Scientist: The target is 3-oxoacyl-ACP synthase from Arenibacter, possibly just one domain of it: MEASVKQQLNEFCKSFVENRFVRINSNIDSLQEALTAETKSSAGDKHETGRAMIQLEREKLGHQLAEVQLLQELFKKIPLKTGSSKVGLGSVVYTDMQIYYMGVSAGELKIDGVPYFAIAPNTPIGKLLLGKVVGDIVVFNTRKIIILKIE

The starting minibinder is: MEYKEKLANYLKYLLDYVERRGRESIASSIRFFIEEVDAAETFEDVFEVYNDLQDYYEFYIKPL

Predicted structure:
Amino acid sequence: MEASVKQQLNEFCKSFVENRFVRINSNIDSLQEALTAETKSSAGDKHETGRAMIQLEREKLGHQLAEVQLLQELFKKIPLKTGSSKVGLGSVVYTDMQIYYMGVSAGELKIDGVPYFAIAPNTPIGKLLLGKVVGDIVVFNTRKIIILKIE
Amino acid sequence: MEYKEKLANYLKYLLDYVERRGRESIASSIRFFIEEVDAAETFEDVFEVYNDLQDYYEFYIKPL
């Protein structure tokens, strides 16, 4: 019929990553314009400090771009089929509290009225769930969360 | 950590802003981010939530 829950969550996360990619490139373009302006106004110590700060930001954006490109590649490879008995990237984790999707921290997506929360493995909840199996209990904000199903 | 408290307060402000506009999925997402800030044990945890929030704000809250 329509796209599966995993496919919809995968696309939701891919869209979030694409939006991040666009934003980073926009920031890179803006920084390049600022660097050009600093080069034309290269008088005095203040402009030398300005160039150093622009160069540091350039390195930061370069790292961010590399990170987002890695995420783009990872999402191409995430299996859409039910596979692992352990929580990992691409897992839909059904619990007695919320339903999570291990991807990126893109927030809530409702599918047929059911809320799913897209999370990343390196966030507080993601670190707790990663590698867990059905029946495992994790403690999140003093509350016990039982893993009921993993797809 | 003072940053943890500041981020939580900012999120509560955003939650009120979004709730007044009737945006339930966005409100639900913000409530979850508040829970993650509350669960954060390290500066890195707080920083990760902060970074994710910047993107989320730009994509879903700022356009409101």
């Amino acid at each position: 019929m329509e796209a599966s829950v995993k496919q919809q969550l995968n696309e939701f996360c891919k869209s979030f990553v694409e939006n991040r990619f666009v934003r980073i490139n926009s920031n890179i373009d803006s920084l390049q314009e600022a660097l050009t302006a600093e080069t034309k106004s290269s008088a005095g110590d203040k402009h030398e400090t300005g160039r150093a700060m622009i160069q540091l930001e350039r390195e930061k954006l370069g790292h961010q771009l590399a990170e987002v490109q890695l995420l783009q590649e990872l999402f191409k490879k995430i299996p859409l089929k039910t596979g692992s008995s352990k929580v990992g990237l691409g897992s839909v984790v059904y619990t007695d509290m919320q339903i999570y999707y291990m991807g990126v921290s893109a927030g809530e997506l409702k599918i047929d009225g059911v809320p799913y929360f897209a999370i990343a493995p390196n966030t507080p909840i993601g670190k707790l769930l990663l590698g867990k199996v059905v029946g495992d209990i994790v403690v999140f904000n003093t509350r016990k969360i039982i893993i009921l199903k993993i797809e | 950590m003072e940053y943890k408290e500041k981020l939580a307060n900012y999120l509560k402000y955003l939650l009120d802003y979004v709730e007044r506009r009737g945006r339930e999925s966005i409100a639900s997402s913000i409530r979850f981010f508040i829970e993650e800030v509350d669960a954060a044990e390290t500066f890195e945890d707080v920083f990760e939530v902060y970074n994710d929030l910047q993107d989320y704000y730009e994509f879903y809250i700022k356009p409101l």

Colleague: All the structures and outcomes here are a model's predictions, plausible but untested by experiment.

Scientist: What does E58->Q in the binder's third helix do?

Colleague: It is predicted to impair binding severely. E58 only grazes target R23, yet the mutant has no reliable placement. Losing a negative charge near arginine may matter, though so faint a contact hardly explains the effect.

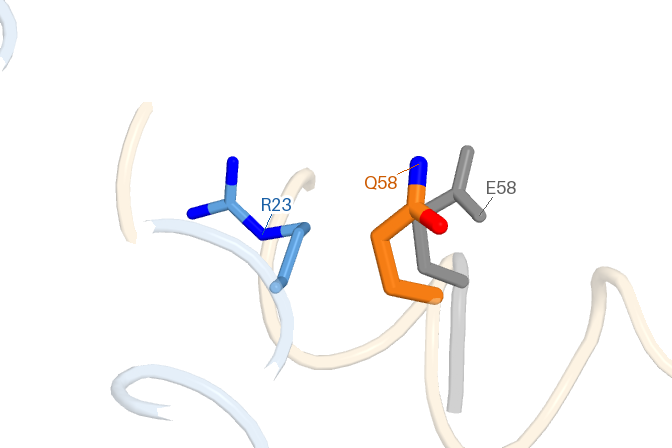
E58->Q overlaid on the earlier pose near target R23, with the old side chain gray, the new one orange and target residues blue. Here and below, any dashes link polar atoms that lie close in one sampled model; some don't hold up in repeat predictions, and the text doesn't count them.

Scientist: And E35->Y with E36->K, in the second helix?

Colleague: The calculation strongly disfavors the pair. Binder E35 lies against target F140, forms a salt bridge with R143 and hydrogen-bonds through its backbone to N141. Binder E36 touches target P124 and I125, hydrogen-bonding to T123 and the I125 backbone. The model cannot place this mutant with confidence, and either mutation could be responsible.

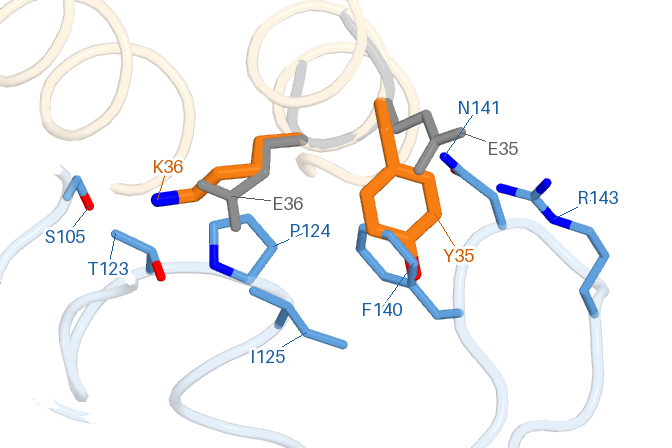
E35->Y and E36->K overlaid on the earlier pose near target T123, I125, F140 and R143.

Scientist: How does F59->E in the third helix fare?

Colleague: The modelled interface improves, making this the baseline. The phenylalanine rests against target F16, N19 and R20. Glutamate still touches F16 and N19, and adds a hydrogen bond to N19 and a salt bridge with R23, so this arginine-rich edge seems to suit an acid. Binder Y56 also gains contact with target G107.

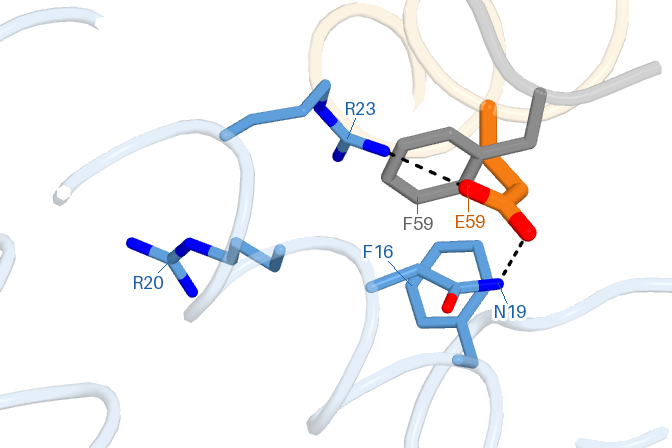
F59->E beside target F16, N19, R20 and R23.

Scientist: What about E35->M?

Colleague: That mutant is far less likely to bind, by the model, and its position is uncertain. Methionine could in principle cover target F140, but it cannot pair with R143, which suggests that the charge matters.

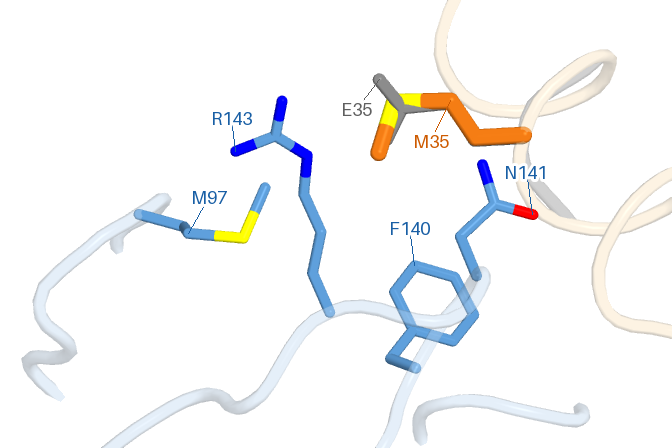
E35->M near target F140, N141 and R143.

Scientist: Suppose we take E58->Y.

Colleague: The modelled interface deteriorates sharply. In the baseline E58 leans on target R23, and tyrosine does too, so the contacts don't explain it. Like glutamine, however, tyrosine removes a negative charge that may attract the arginine.

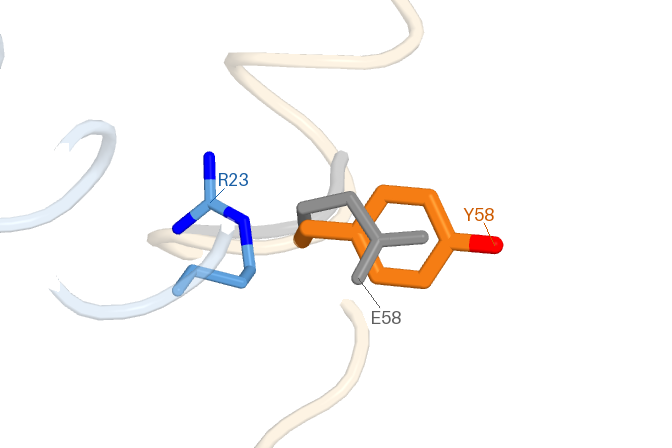
E58->Y beside target R23.

Scientist: What happens with E35->R?

Colleague: It is predicted to diminish binding greatly, and no dependable pose emerges. The acid that pairs with target R143 becomes a positive group that would probably repel it. As with methionine, the salt bridge is no longer possible.

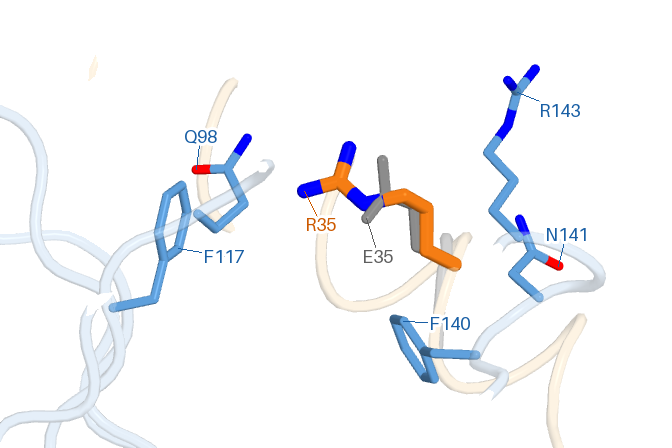
E35->R near target F140, N141 and R143.

Scientist: And Y56->R, in the third helix?

Colleague: This is heavily disfavored by the calculation. The tyrosine lies over target A106 and G107, whose tiny side chains presumably leave room for a flat ring. Flexible, charged arginine may cover them poorly, and the model finds no convincing arrangement.

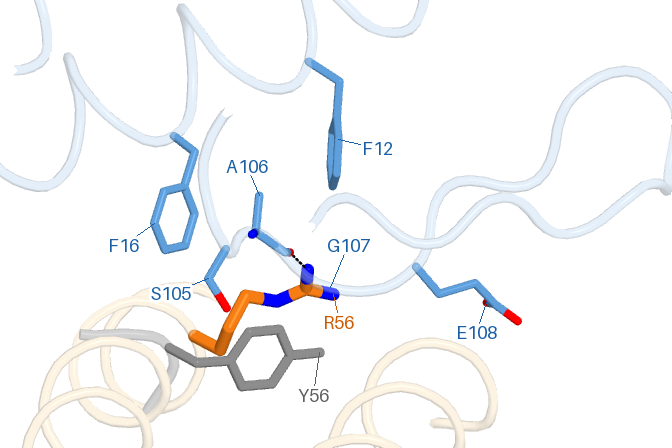
Y56->R near target S105, A106 and G107.

Scientist: What does E36->K do alone?

Colleague: By the model, the mutant is much less likely to bind. Its placement is unreliable even with binder E35 intact. The glutamate accepts hydrogen bonds from target T123 and the I125 backbone, a role that lysine's charged amine cannot fill.

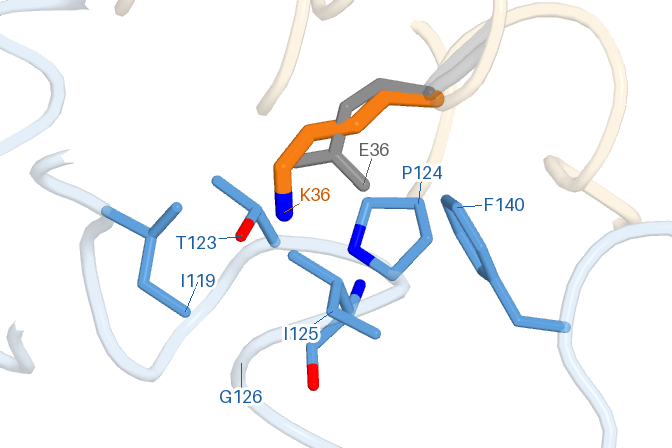
E36->K overlaid on the earlier pose near target T123, P124 and I125.

Scientist: And F33->Y together with E36->K?

Colleague: Again a large predicted loss of binding, with no trustworthy pose. Binder F33 only brushes target S105. Adding a hydroxyl doesn't compensate for the lysine, and since E36->K is so damaging alone, we learn little about the tyrosine.

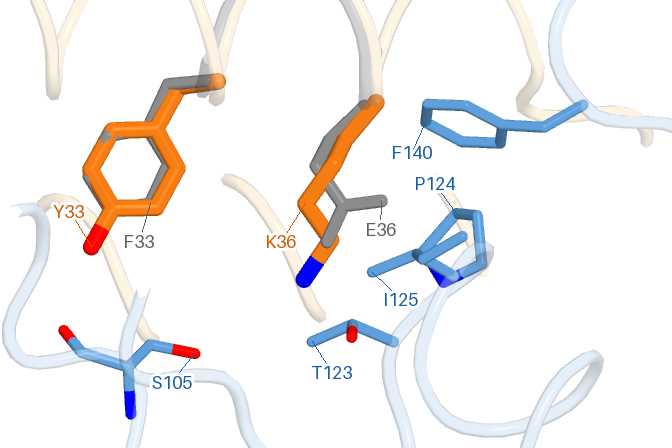
F33->Y and E36->K overlaid on the earlier pose near target S105, T123 and I125.

Scientist: How about E36->V with A39->D, both in the second helix?

Colleague: Together they are predicted to impair binding badly. Valine touches target P124 and F140 but gives up the hydrogen bonds to T123 and I125. Aspartate, like the alanine, contacts target F140 and hydrogen-bonds to N141, now to its backbone. Binder F32 also loses target I125. Lost hydrogen bonds or a charge beside F140 could be the cause, but the mutations can't be separated.

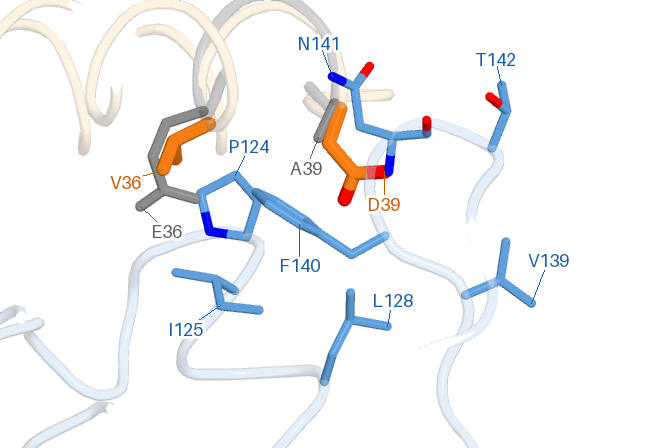
E36->V and A39->D beside target P124, I125, F140 and N141.

Scientist: What comes of Y56->E?

Colleague: The calculation disfavors it by a wide margin and cannot settle on a pose. With both charges faring poorly, the likelier problem is losing the ring that covers target A106 and G107.

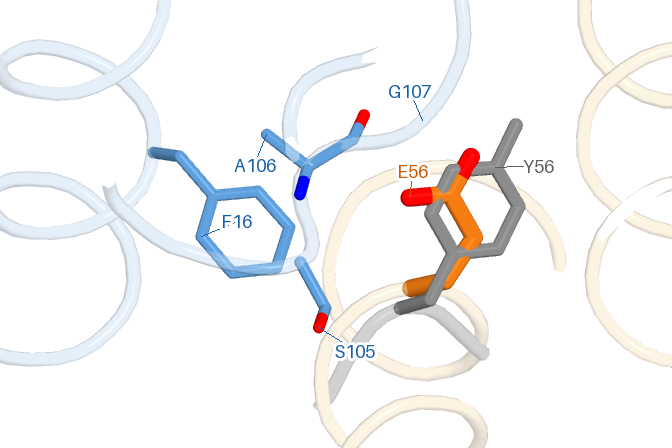
Y56->E overlaid on the earlier pose near target A106 and G107.

Scientist: And A39->Q?

Colleague: Predicted binding diminishes steeply, and the mutant's placement is doubtful. Alanine sits against target F140 while its backbone hydrogen-bonds to N141. That close approach may leave no room for glutamine.

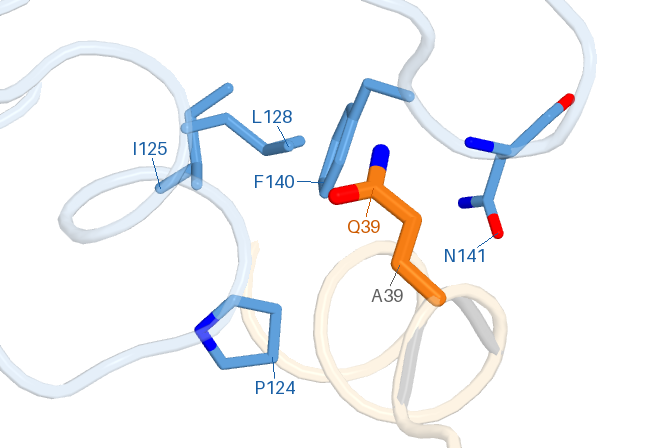
A39->Q overlaid on the earlier pose near target F140 and N141.

Scientist: What if E36->H is combined with E48->L in the third helix?

Colleague: The modelled interface deteriorates drastically, leaving no credible pose. Histidine may not reproduce the glutamate's hydrogen bonds to target T123 and I125, and leucine cannot make binder E48's bond to target N122. Neither can be singled out.

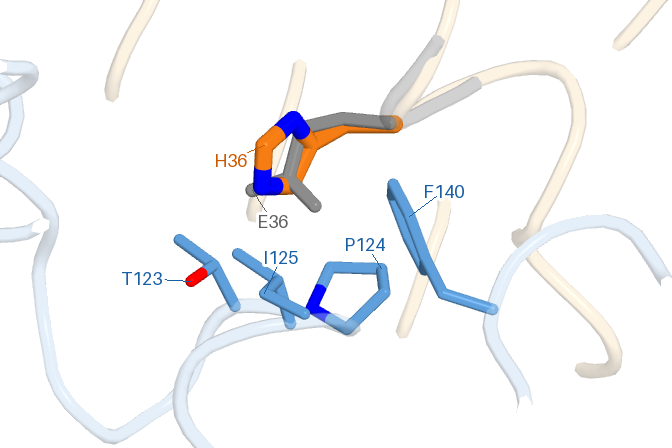
E36->H near target T123, P124 and I125.

Scientist: How does D55->N, also in the third helix, turn out?

Colleague: It is predicted to boost binding and becomes the baseline. Both residues touch target F16 and R20, but asparagine gives up the salt bridge with R20, so the contacts don't account for the gain. Perhaps a neutral amide is easier to bury beside F16.

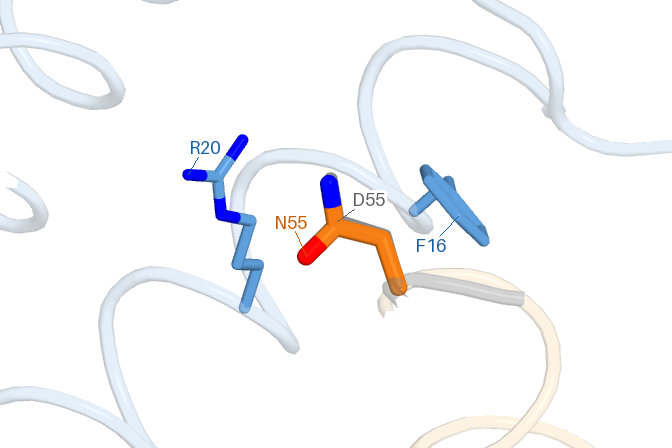
D55->N beside target F16 and R20.

Scientist: And E36->Q?

Colleague: The calculation favors it, so it is carried forward. In the current baseline, E36 touches target P124 and I125 but lacks its earlier hydrogen bonds. Glutamine restores those to T123 and the I125 backbone, while binder F32 gains target F140 and binder F33 settles against target S105. Unlike lysine, valine or histidine, it keeps glutamate's shape, and it probably pays less for burial without the charge.

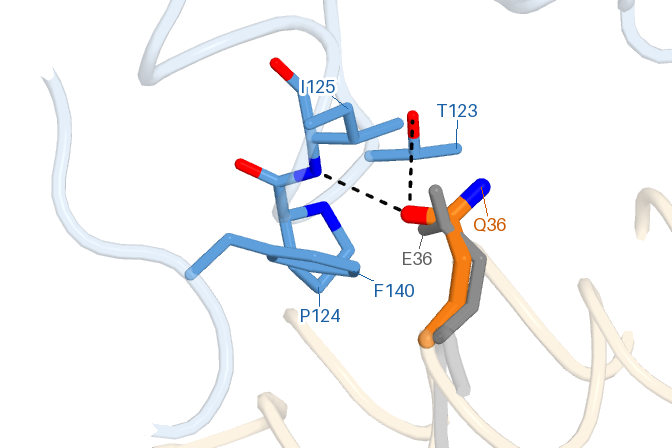
E36->Q beside target T123, P124 and I125.

Scientist: What about V49->I in the third helix?

Colleague: Predicted binding is essentially unchanged, so the baseline keeps valine. Either side chain meets target P124, and the extra carbon finds no new partner. Binder F32 loses its contact with target F140.

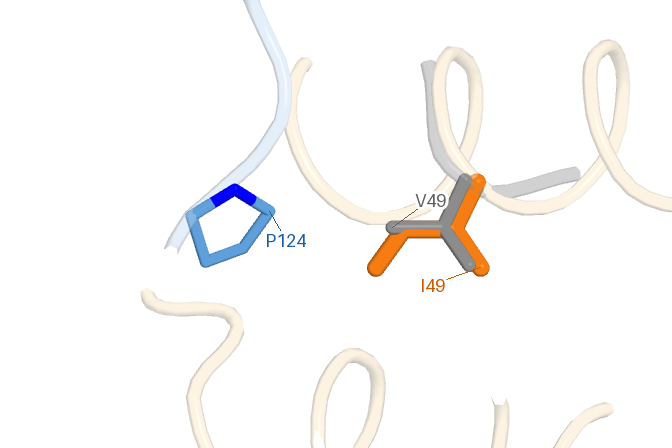
V49->I beside target P124.

Scientist: And F47->K with E48->I, in that same helix?

Colleague: This mutant is more likely to bind, by the model, and both mutations enter the baseline. Position 47 has no lasting target contact with either residue. E48 by now merely touches target N122, whereas isoleucine reaches T123 as well, although binder F33 loses target S105. Broader coverage of that loop may help, but so might replacing an apparently exposed phenylalanine, so neither gets sole credit.

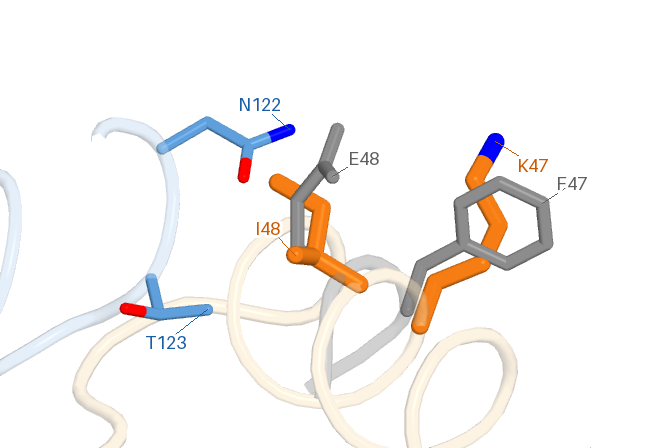
F47->K and E48->I, with target N122 and T123.

Scientist: What does F32->M in the second helix do?

Colleague: The modelled interface is about as good as before, and phenylalanine stays. Its ring contacts target Y100, F117, I119, I125 and F140, while methionine keeps only Y100 and F117. New contacts, from binder S28 to target F117 and binder F33 to target S105, may offset the loss.

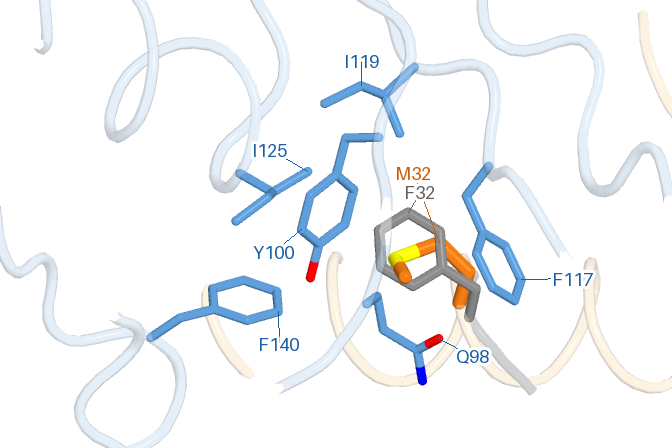
F32->M beside target Y100, F117, I119, I125 and F140.

Scientist: Which design is best overall?

Colleague: The one carrying E36->Q, F47->K, E48->I, D55->N and F59->E. It is far more likely to bind than the start, by the model, and its interface is predicted with confidence: MEYKEKLANYLKYLLDYVERRGRESIASSIRFFIEQVDAAETFEDVKIVYNDLQNYYEEYIKPL

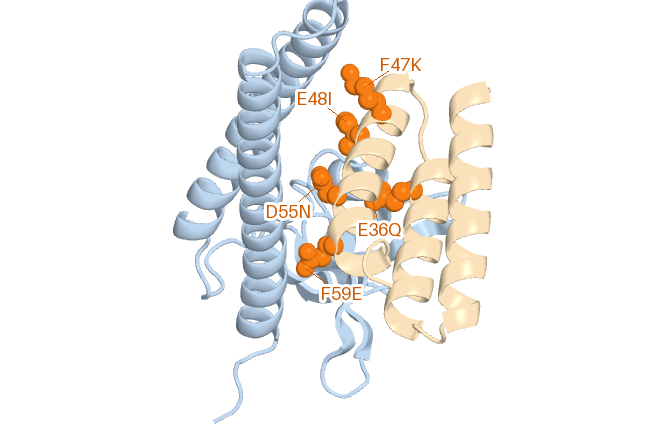
The whole final complex, with the target pale blue, the binder pale orange and the side chains that differ from the start as orange spheres.

Scientist: So what does this target want from a binder?

Colleague: On the second helix, the predictions favor a hydrophobic residue at 32, phenylalanine or methionine, against target Y100 and F117. They favor glutamate at 35 for target R143, glutamine at 36 for the I125 backbone, and small alanine at 39 beside F140. Binder S25, S28 and S29 hydrogen-bond to target E108, while binder E24 and D45 pair with target K110 and K127, though none of these was varied.

On the third helix, they favor tyrosine at 56 over target A106 and G107, neutral asparagine at 55, which in the final model hydrogen-bonds to target R20, and glutamates at 58 and 59 near R23. Isoleucine at 48 is favored alongside lysine at 47, and valine or isoleucine at 49 suits target P124.

The changes to avoid, by these predictions, are removing the acid at 35 or 58, putting lysine at 36, enlarging 39, and swapping the ring at 56 for a charged side chain.